The starting design is a 119-residue nanobody that rests all three of its binding loops, the CDRs, against a bacterial RNA helicase, or what may be one domain of it. Every structure and outcome here is computed, and none is measured.

Target sequence: MKPNDVAAWMLALIEREGCLYQDDVVDYLVKQDAEELLRENADGNLVVGTQVLTAFRKLTESDVVWVKPDRYWRFRVAEDEPGREARG

Starting nanobody: EVQLVESGGGLVQPGGSLTLSCAASGFTVSNRITAWYRQAPGKKRELVAGIIISGRTLYMDSVKGRFTISRDNAKNSVYLQMNSLRAEDTAVYYCAADTGRPSPYPFYWGQGTLVTVSS

Predicted starting complex, target first:
């Protein structure tokens, strides 16, 4: 399973569902036996790995934001500040 | 103050075409995520097609190649061209736009327009 395939899958889910929680991506990758695409954060929790995130950011450009407090991705709205992160 | 008004629904035979229109007031359609949803009896409301702020279009798999979403910024309107209609496309179709509020998706919704595909 390649990072680009995961990034495409992530975007398709956002298109279909409106948002995508990181925990659901982690669960998917564990179930696919693709834990090499995960990493541990500073708190010891599994998160989506850098290769997947790089591919995802390249695929989505500025169209998708990371909502940090709630740990999900969604499409950008006009009220979002510039950049890849949103506060809500 | 914000209104979305759908029109263009009706009865059509399988294989036919309809164009749905959504006239918006109280906001500018180019500044919002806009979409068409549908709800068949006993089913959950589902996304049919959408346009995000950058202009990227989105379609559910079952309508790709048959439906086209577009917007006309001068008329402040969103359209859904539906071709090659099938019985399973029968539903109430809703125009939707994001409100810009911090929760993930409070949308403004229209009242809906019924599309019936039947011989």
């Amino acid at each position: 399973m390649k990072p680009n395939d995961v990034a495409a899958w992530m975007l398709a889910l956002i298109e279909r569902e409106g948002c995508l929680y990181q925990d659901d991506v982690v669960d998917y990758l564990v179930k696919q036996d693709a834990e090499e695409l995960l990493r541990e954060n500073a708190d010891g929790n599994l998160v989506v790995g850098t290769q997947v995130l790089t591919a995802f950011r390249k695929l989505t450009e500025s169209d998708v934001v990371w909502v940090k407090p709630d740990r999900y991705w969604r499409f950008r709205v006009a009220e979002d500040e510039p950049g890849r992160e949103a506060r809500g | 103050e914000v209104q979305l008004v759908e029109s263009g629904g009706g009865l059509v035979q399988p294989g036919g075409s309809l164009t749905l229109s959504c006239a918006a007031s109280g906001f500018t359609v180019s500044n919002r995520i806009t979409a068409w949803y549908r709800q068949a009896p006993g089913k959950k409301r589902e996304l049919v097609a959408g346009i995000i702020i950058s202009g990227r279009t989105l379609y559910m798999d079952s309508v790709k190649g048959r439906f086209t979403i577009s917007r006309d910024n001068a008329k402040n309107s969103v359209y859904l061209q539906m071709n090659s209609l099938r019985a399973e496309d029968t539903a109430v179709y809703y125009c939707a736009a994001d409100t810009g509020r911090p929760s993930p998706y409070p949308f403004y919704w229209g009242q809906g327009t019924l599309v019936t595909v039947s011989s």

Numbering is sequential along each chain, with no antibody scheme. In the binder's CDR1, Arg32 forms a salt bridge with target Glu79, and Ile33 lies against target Phe75. In CDR2, Ile52 meets the target's Asp63 and Phe75, Ile53 its Val77 and Ala78, and Leu58 its Glu15 and Phe75. Target Asp63 also takes a hydrogen bond from binder Ser54 and a salt bridge from binder Arg56. In CDR3, Asp98 touches target Val77 near the like charge of Glu79, Pro104 rests on target Tyr72, and Tyr105 covers target Gly18, Cys19 and Arg74.

Each variant changes the binder and is compared with the incumbent, the best design so far. Changes are carried forward only when their variant becomes the incumbent.

With tyrosine in place of Arg32, glutamate in place of Ile53, lysine in place of Gly100 and tryptophan in place of Pro104, predicted binding deteriorates sharply. Three of these positions had clear target contacts, but the variant has no reliable pose, and no single change can be blamed.

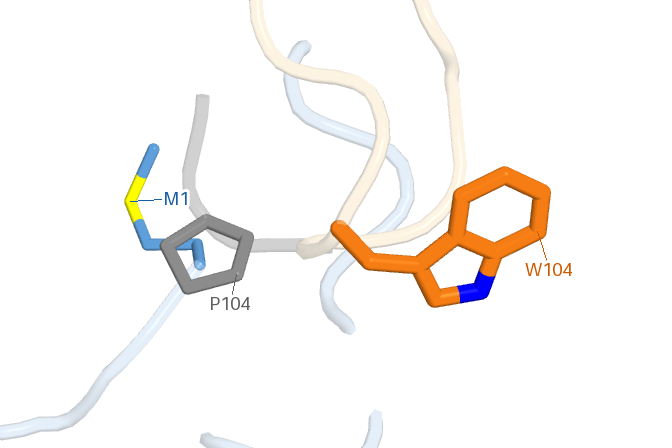
Tryptophan in place of Pro104 near target Met1, with the old binder overlaid on the new pose (old side chain gray, new one orange, target residues blue). Each close-up shows one of several predicted models, with close polar atoms joined by dashes; some don't hold up in repeat predictions, and the text doesn't count them.

The model says that leucine in place of Asn31, isoleucine in place of Leu58, glycine in place of Pro104 and tryptophan in place of Tyr105 together greatly weaken the interface. The binder's placement becomes uncertain. Trading rigid proline for flexible glycine could loosen CDR3 beside target Tyr72, though that effect is not isolated.

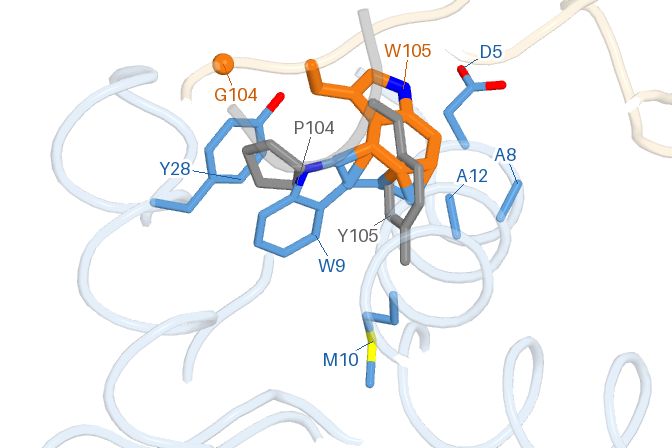
Tryptophan in place of Tyr105 and glycine in place of Pro104, with the old binder overlaid, among target residues including Trp9, Met10 and Tyr28.

The variant with serine in place of Asn31 loses predicted affinity. The asparagine only grazes target Ala78, and the serine version has no dependable pose, so the contacts do not explain the loss.

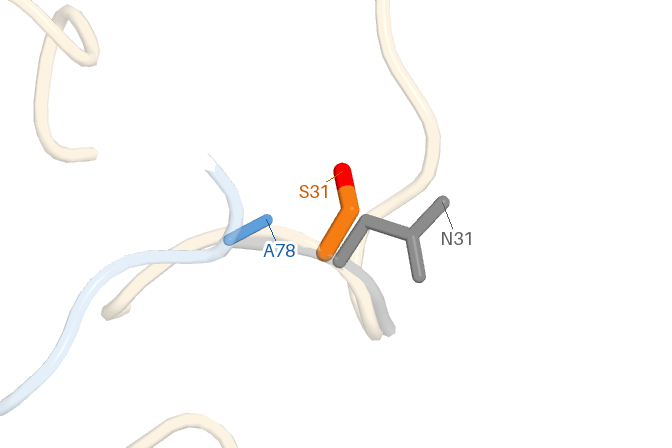
Serine in place of Asn31, beside target Ala78.

For computed binding, glutamine in place of Gly100 is strongly detrimental. The glycine hardly reaches target Glu79, yet without it the binder cannot be placed with confidence. Glycine allows backbone angles and tight spaces that other residues tolerate poorly, and the loop may need that here.

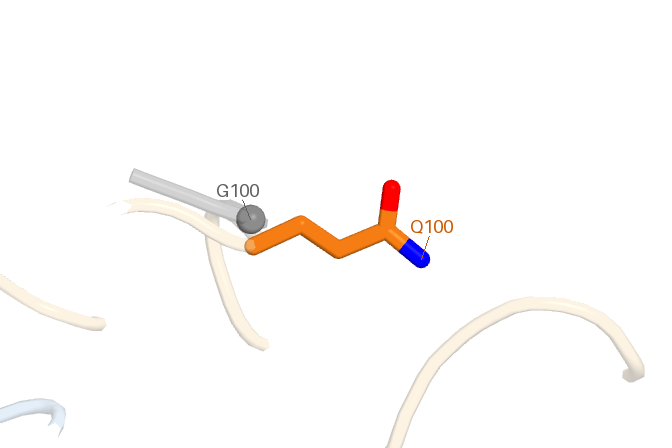
Glutamine in place of Gly100, with the old binder overlaid and no target residue close enough to draw.

Combining alanine in place of Ile52, tyrosine in place of Ile53, glutamine in place of Pro102 and leucine in place of Tyr105 is predicted to weaken binding severely. The two isoleucines supplied nonpolar contact with target Phe75 and Val77. Shrinking one and enlarging the other might spoil that fit, but four changes and an uncertain pose leave the cause open.

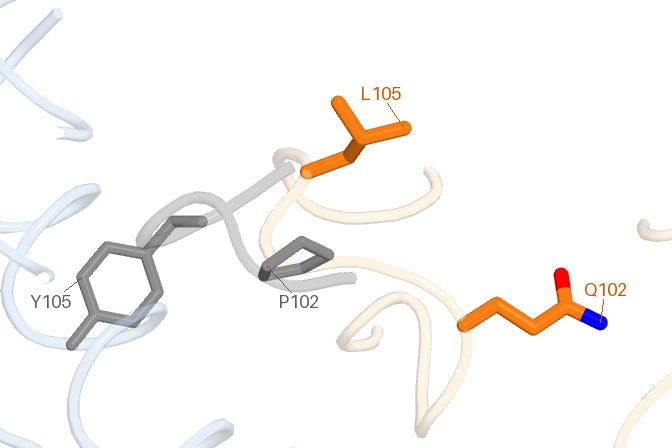
Leucine in place of Tyr105 and glutamine in place of Pro102, with the old binder overlaid and no target residue in drawing range.

With aspartate in place of Leu58, modelled binding deteriorates markedly. The leucine lay against target Glu15 and Phe75. No trustworthy pose emerges, but a likely explanation is that aspartate brings a negative charge next to that of the glutamate.

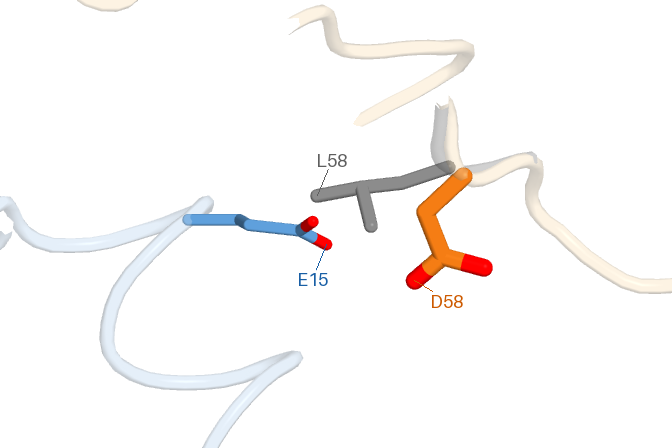
Aspartate in place of Leu58 near target Glu15, with the old binder overlaid.

According to the model, alanine in place of Ile53 weakens the interface. The new contacts are uncertain, although a lone methyl group probably cannot cover target Val77 and Ala78 as the branched isoleucine does.

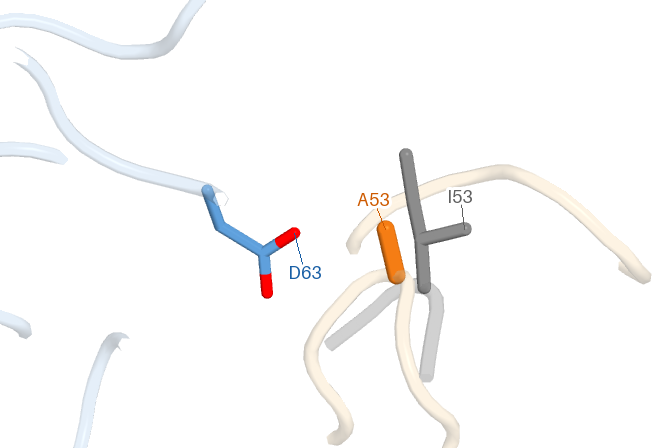
Alanine in place of Ile53 near target Asp63, with the old binder overlaid.

The variant with valine in place of Asn31 is expected to lose affinity. As with serine, the pose is unresolved. Both a polar and a nonpolar replacement now cost something in this background, which the faint original contact with target Ala78 does not account for.

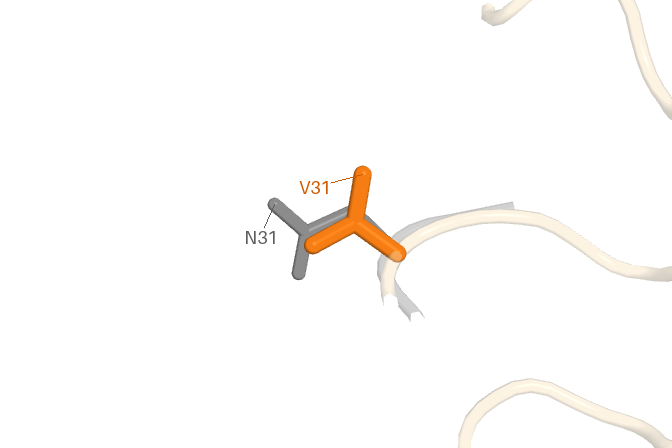
Valine in place of Asn31, with no target residue near enough to show.

For predicted binding, the combination of aspartate in place of Ile33, valine in place of Ile52, tyrosine in place of Ser54 and serine in place of Tyr105 is highly detrimental. The original residues covered target Phe75, hydrogen-bonded to target Asp63 and lay over the patch around target Cys19. Putting a charge against the phenylalanine or crowding the target's aspartate could each do harm, but the placement is doubtful and the effects cannot be separated.

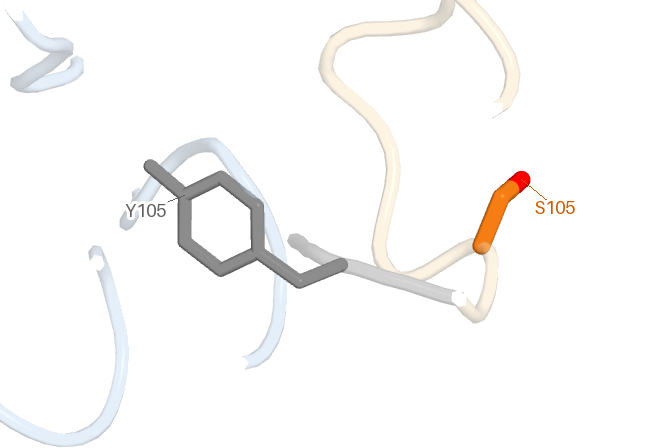
Serine in place of Tyr105, with the old binder overlaid and no target residue nearby.

On its own, tyrosine in place of Arg32 greatly strengthens predicted binding, and this variant replaces the starting design as the incumbent. The salt bridge to target Glu79 disappears, and the tyrosine merely brushes target Val77. The pose shifts, however. Binder Asn31 now settles against target Ala78, and their backbones form a hydrogen bond. Binder Asp98 escapes the like charge of target Glu79. On the other side of the balance, binder Tyr105 leaves target Gly18, and binder Arg101 approaches the like charge of target Arg74.

The gain seems to come from this reseating more than from the ring's own contacts. The same tyrosine was in the first variant, so the loss there points to one or more of its three companions.

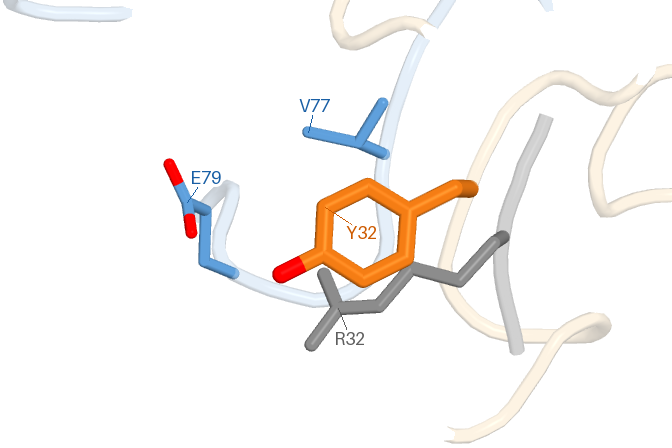
Tyrosine in place of Arg32, with target Val77 and Glu79.

With alanine in place of Thr99, computed binding deteriorates steeply relative to the new incumbent. This CDR3 threonine makes only glancing contact with target Arg74, Phe75 and Val77, too little to explain so large a loss. The variant finds no convincing pose, which suggests that the threonine's hydroxyl or branched shape may help organize the loop.

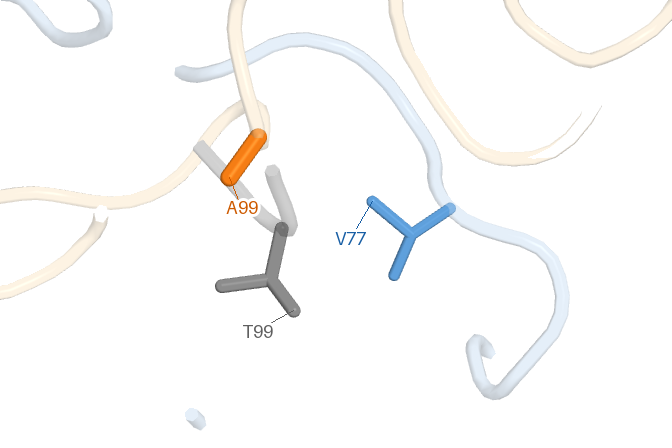
Alanine in place of Thr99, near target Val77.

The model says that tryptophan in place of Asn31, phenylalanine in place of Asp98, glutamine in place of Gly100 and tyrosine in place of Pro102 jointly weaken the interface by a wide margin. In the incumbent, Asn31 sits against target Ala78 and Pro102 against target Cys19 and Tyr72. Every replacement adds bulk, and the resulting pose is unreliable. Crowding is plausible, although the glutamine was already damaging by itself in the starting design.

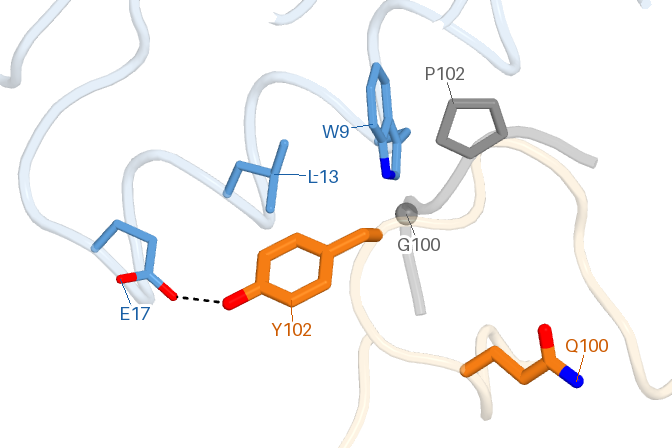
Tyrosine in place of Pro102 and glutamine in place of Gly100, with the old binder overlaid, near target Trp9, Leu13 and Glu17.

The variant with tryptophan in place of Ile33 loses a great deal of predicted affinity. In the incumbent this CDR1 isoleucine fits against target Phe75 and Val77. Tryptophan is also largely nonpolar, so the trouble is probably the size and shape of its rigid double ring. The new contacts are too uncertain to confirm that.

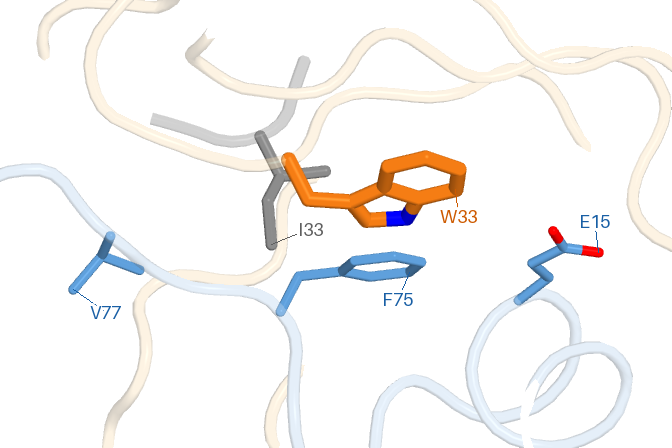
Tryptophan in place of Ile33, with target Glu15, Phe75 and Val77.

For modelled binding, aspartate in place of Arg101 is very detrimental. Although this CDR3 arginine lies against the positive target Arg74, it forms salt bridges with target Glu79 and Asp80 and a hydrogen bond to the backbone of target Gly88. The variant cannot be placed reliably, but a short, negative aspartate would presumably forfeit those bonds and repel both acids. One like-charged neighbor is a poor guide to what a position needs.

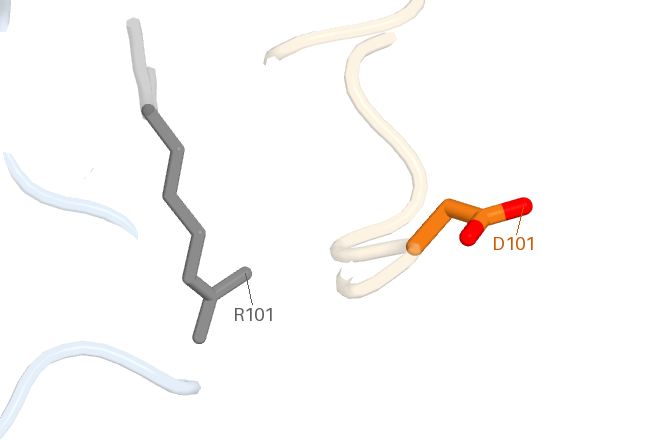
Aspartate in place of Arg101, with the old binder overlaid and no target residue close enough to show.

Threonine in place of Ile52 is predicted to weaken binding substantially. Here the contacts can be compared directly: the isoleucine touches target Asp63 and Phe75, whereas the threonine keeps only Phe75. Both side chains branch near the backbone, but threonine is smaller and carries a hydroxyl. This part of CDR2 appears to need the reach and nonpolar surface of isoleucine.

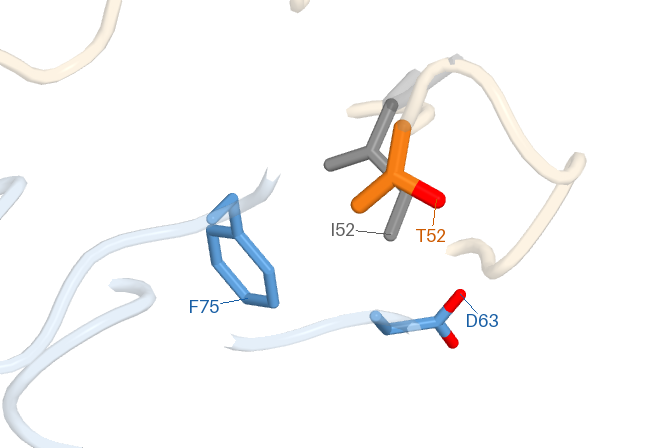
Threonine in place of Ile52, with target Asp63 and Phe75.

With glutamate in place of Gly100, predicted binding deteriorates drastically and the pose becomes doubtful. In the incumbent, the glycine just skims target Gly18, Cys19 and Arg74. An acid might seem a good partner for that arginine, but neutral glutamine also fared badly here. The shared problem is more likely added bulk or lost backbone freedom than charge.

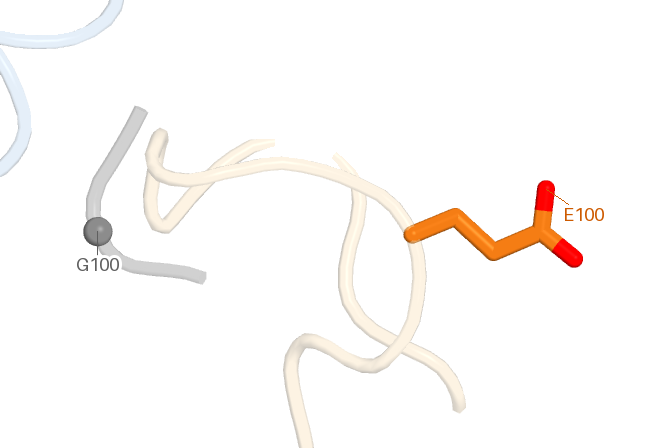
Glutamate in place of Gly100, with the old binder overlaid and no target residue in range.

In the model, asparagine in place of Leu58 strengthens the interface, and it joins Tyr32 in the incumbent. The old and new side chains both rest on target Glu15, while nearby binder Arg56 gains a hydrogen bond to the backbone of target Leu59. The benefit may therefore be indirect, through a small adjustment of CDR2. Asparagine resembles aspartate without the charge, which supports repulsion as the reason for the earlier loss here, although the two were tried in different backgrounds.

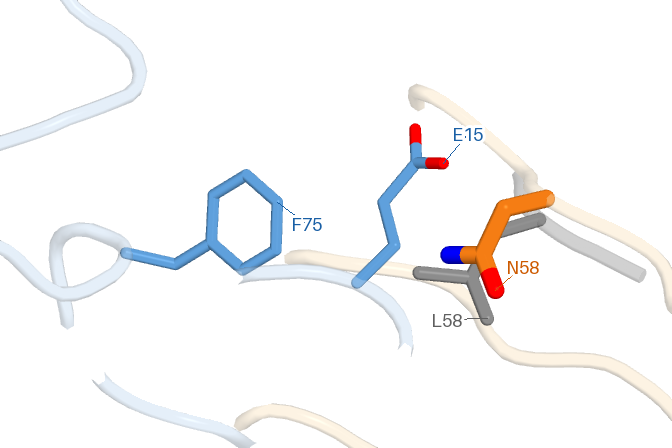
Asparagine in place of Leu58, with target Glu15 and Phe75.

The variant with serine in place of Asn31, methionine in place of Thr34, phenylalanine in place of Asn58 and arginine in place of Asp98 gains predicted affinity and becomes the incumbent. Ser31 gives up the asparagine's packing against target Ala78 but keeps the backbone hydrogen bond. Position 34 has no consistent target contact before or after. Phe58 stays on target Glu15 and also reaches the ring of target Phe75. Where Asp98 only grazed target Val77, the longer Arg98 donates hydrogen bonds to the backbone of target Ile14 and Glu15.

Elsewhere, binder Tyr32 settles onto target Val77 and Glu79, and Met60 in the binder's framework meets target Arg16, while binder Ile33 loses target Val77. The phenylalanine and arginine are plausible contributors, but neither is tested alone. Serine at 31 was unfavorable in the starting design, so it may be tolerated in the shifted pose or simply outweighed by its companions.

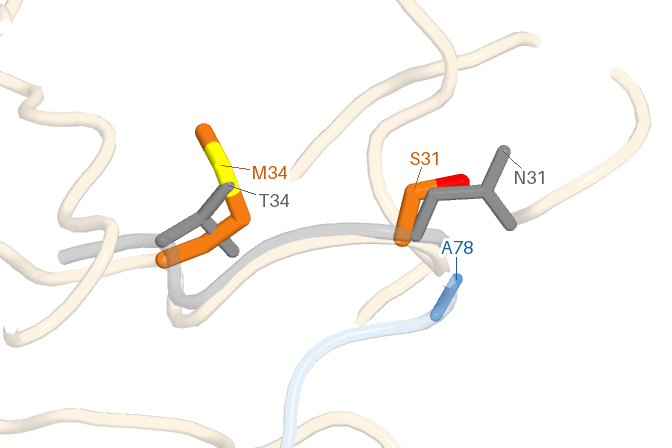
Serine in place of Asn31 and methionine in place of Thr34, with target Ala78.

This last variant is the best overall, with a confidently modelled interface and far better predicted binding than the start. It differs from the starting design by Ser31, Tyr32, Met34, Phe58 and Arg98.

Final nanobody: EVQLVESGGGLVQPGGSLTLSCAASGFTVSSYIMAWYRQAPGKKRELVAGIIISGRTFYMDSVKGRFTISRDNAKNSVYLQMNSLRAEDTAVYYCAARTGRPSPYPFYWGQGTLVTVSS

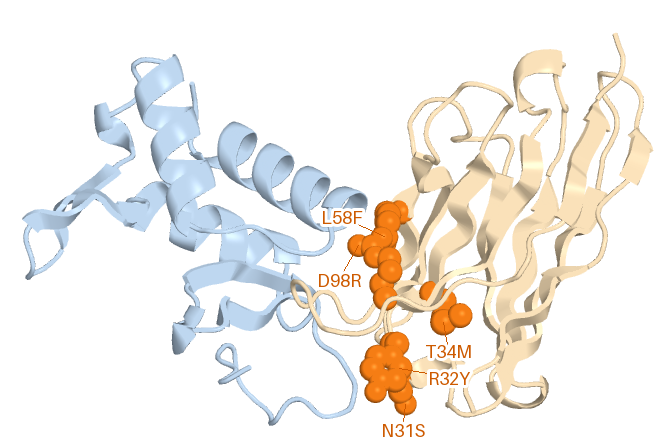
The whole final complex, with the target pale blue, the binder pale orange and the side chains that differ from the start as orange spheres.

The predictions favor a binder that covers the target's Phe75 and Val77 with closely fitted nonpolar surface: isoleucines at 33, 52 and 53, with tyrosine rather than arginine at 32. Binder position 58, beside target Glu15, does best uncharged, with asparagine or, in the best combination, phenylalanine. Around this center, the favored design uses Ser54 and Arg56 to engage target Asp63, the backbone at 31 to pair with target Ala78, Arg98 to reach the target backbone at Ile14 and Glu15, and Arg101 to bridge to target Glu79. Binder Pro102 covers target Cys19 and Tyr72.

The predictions also favor keeping binder Thr99 and Gly100, probably for the shape of CDR3. They argue against acidic side chains at 58 and 101, smaller ones at 52 and 53, and extra bulk at 33 and 100.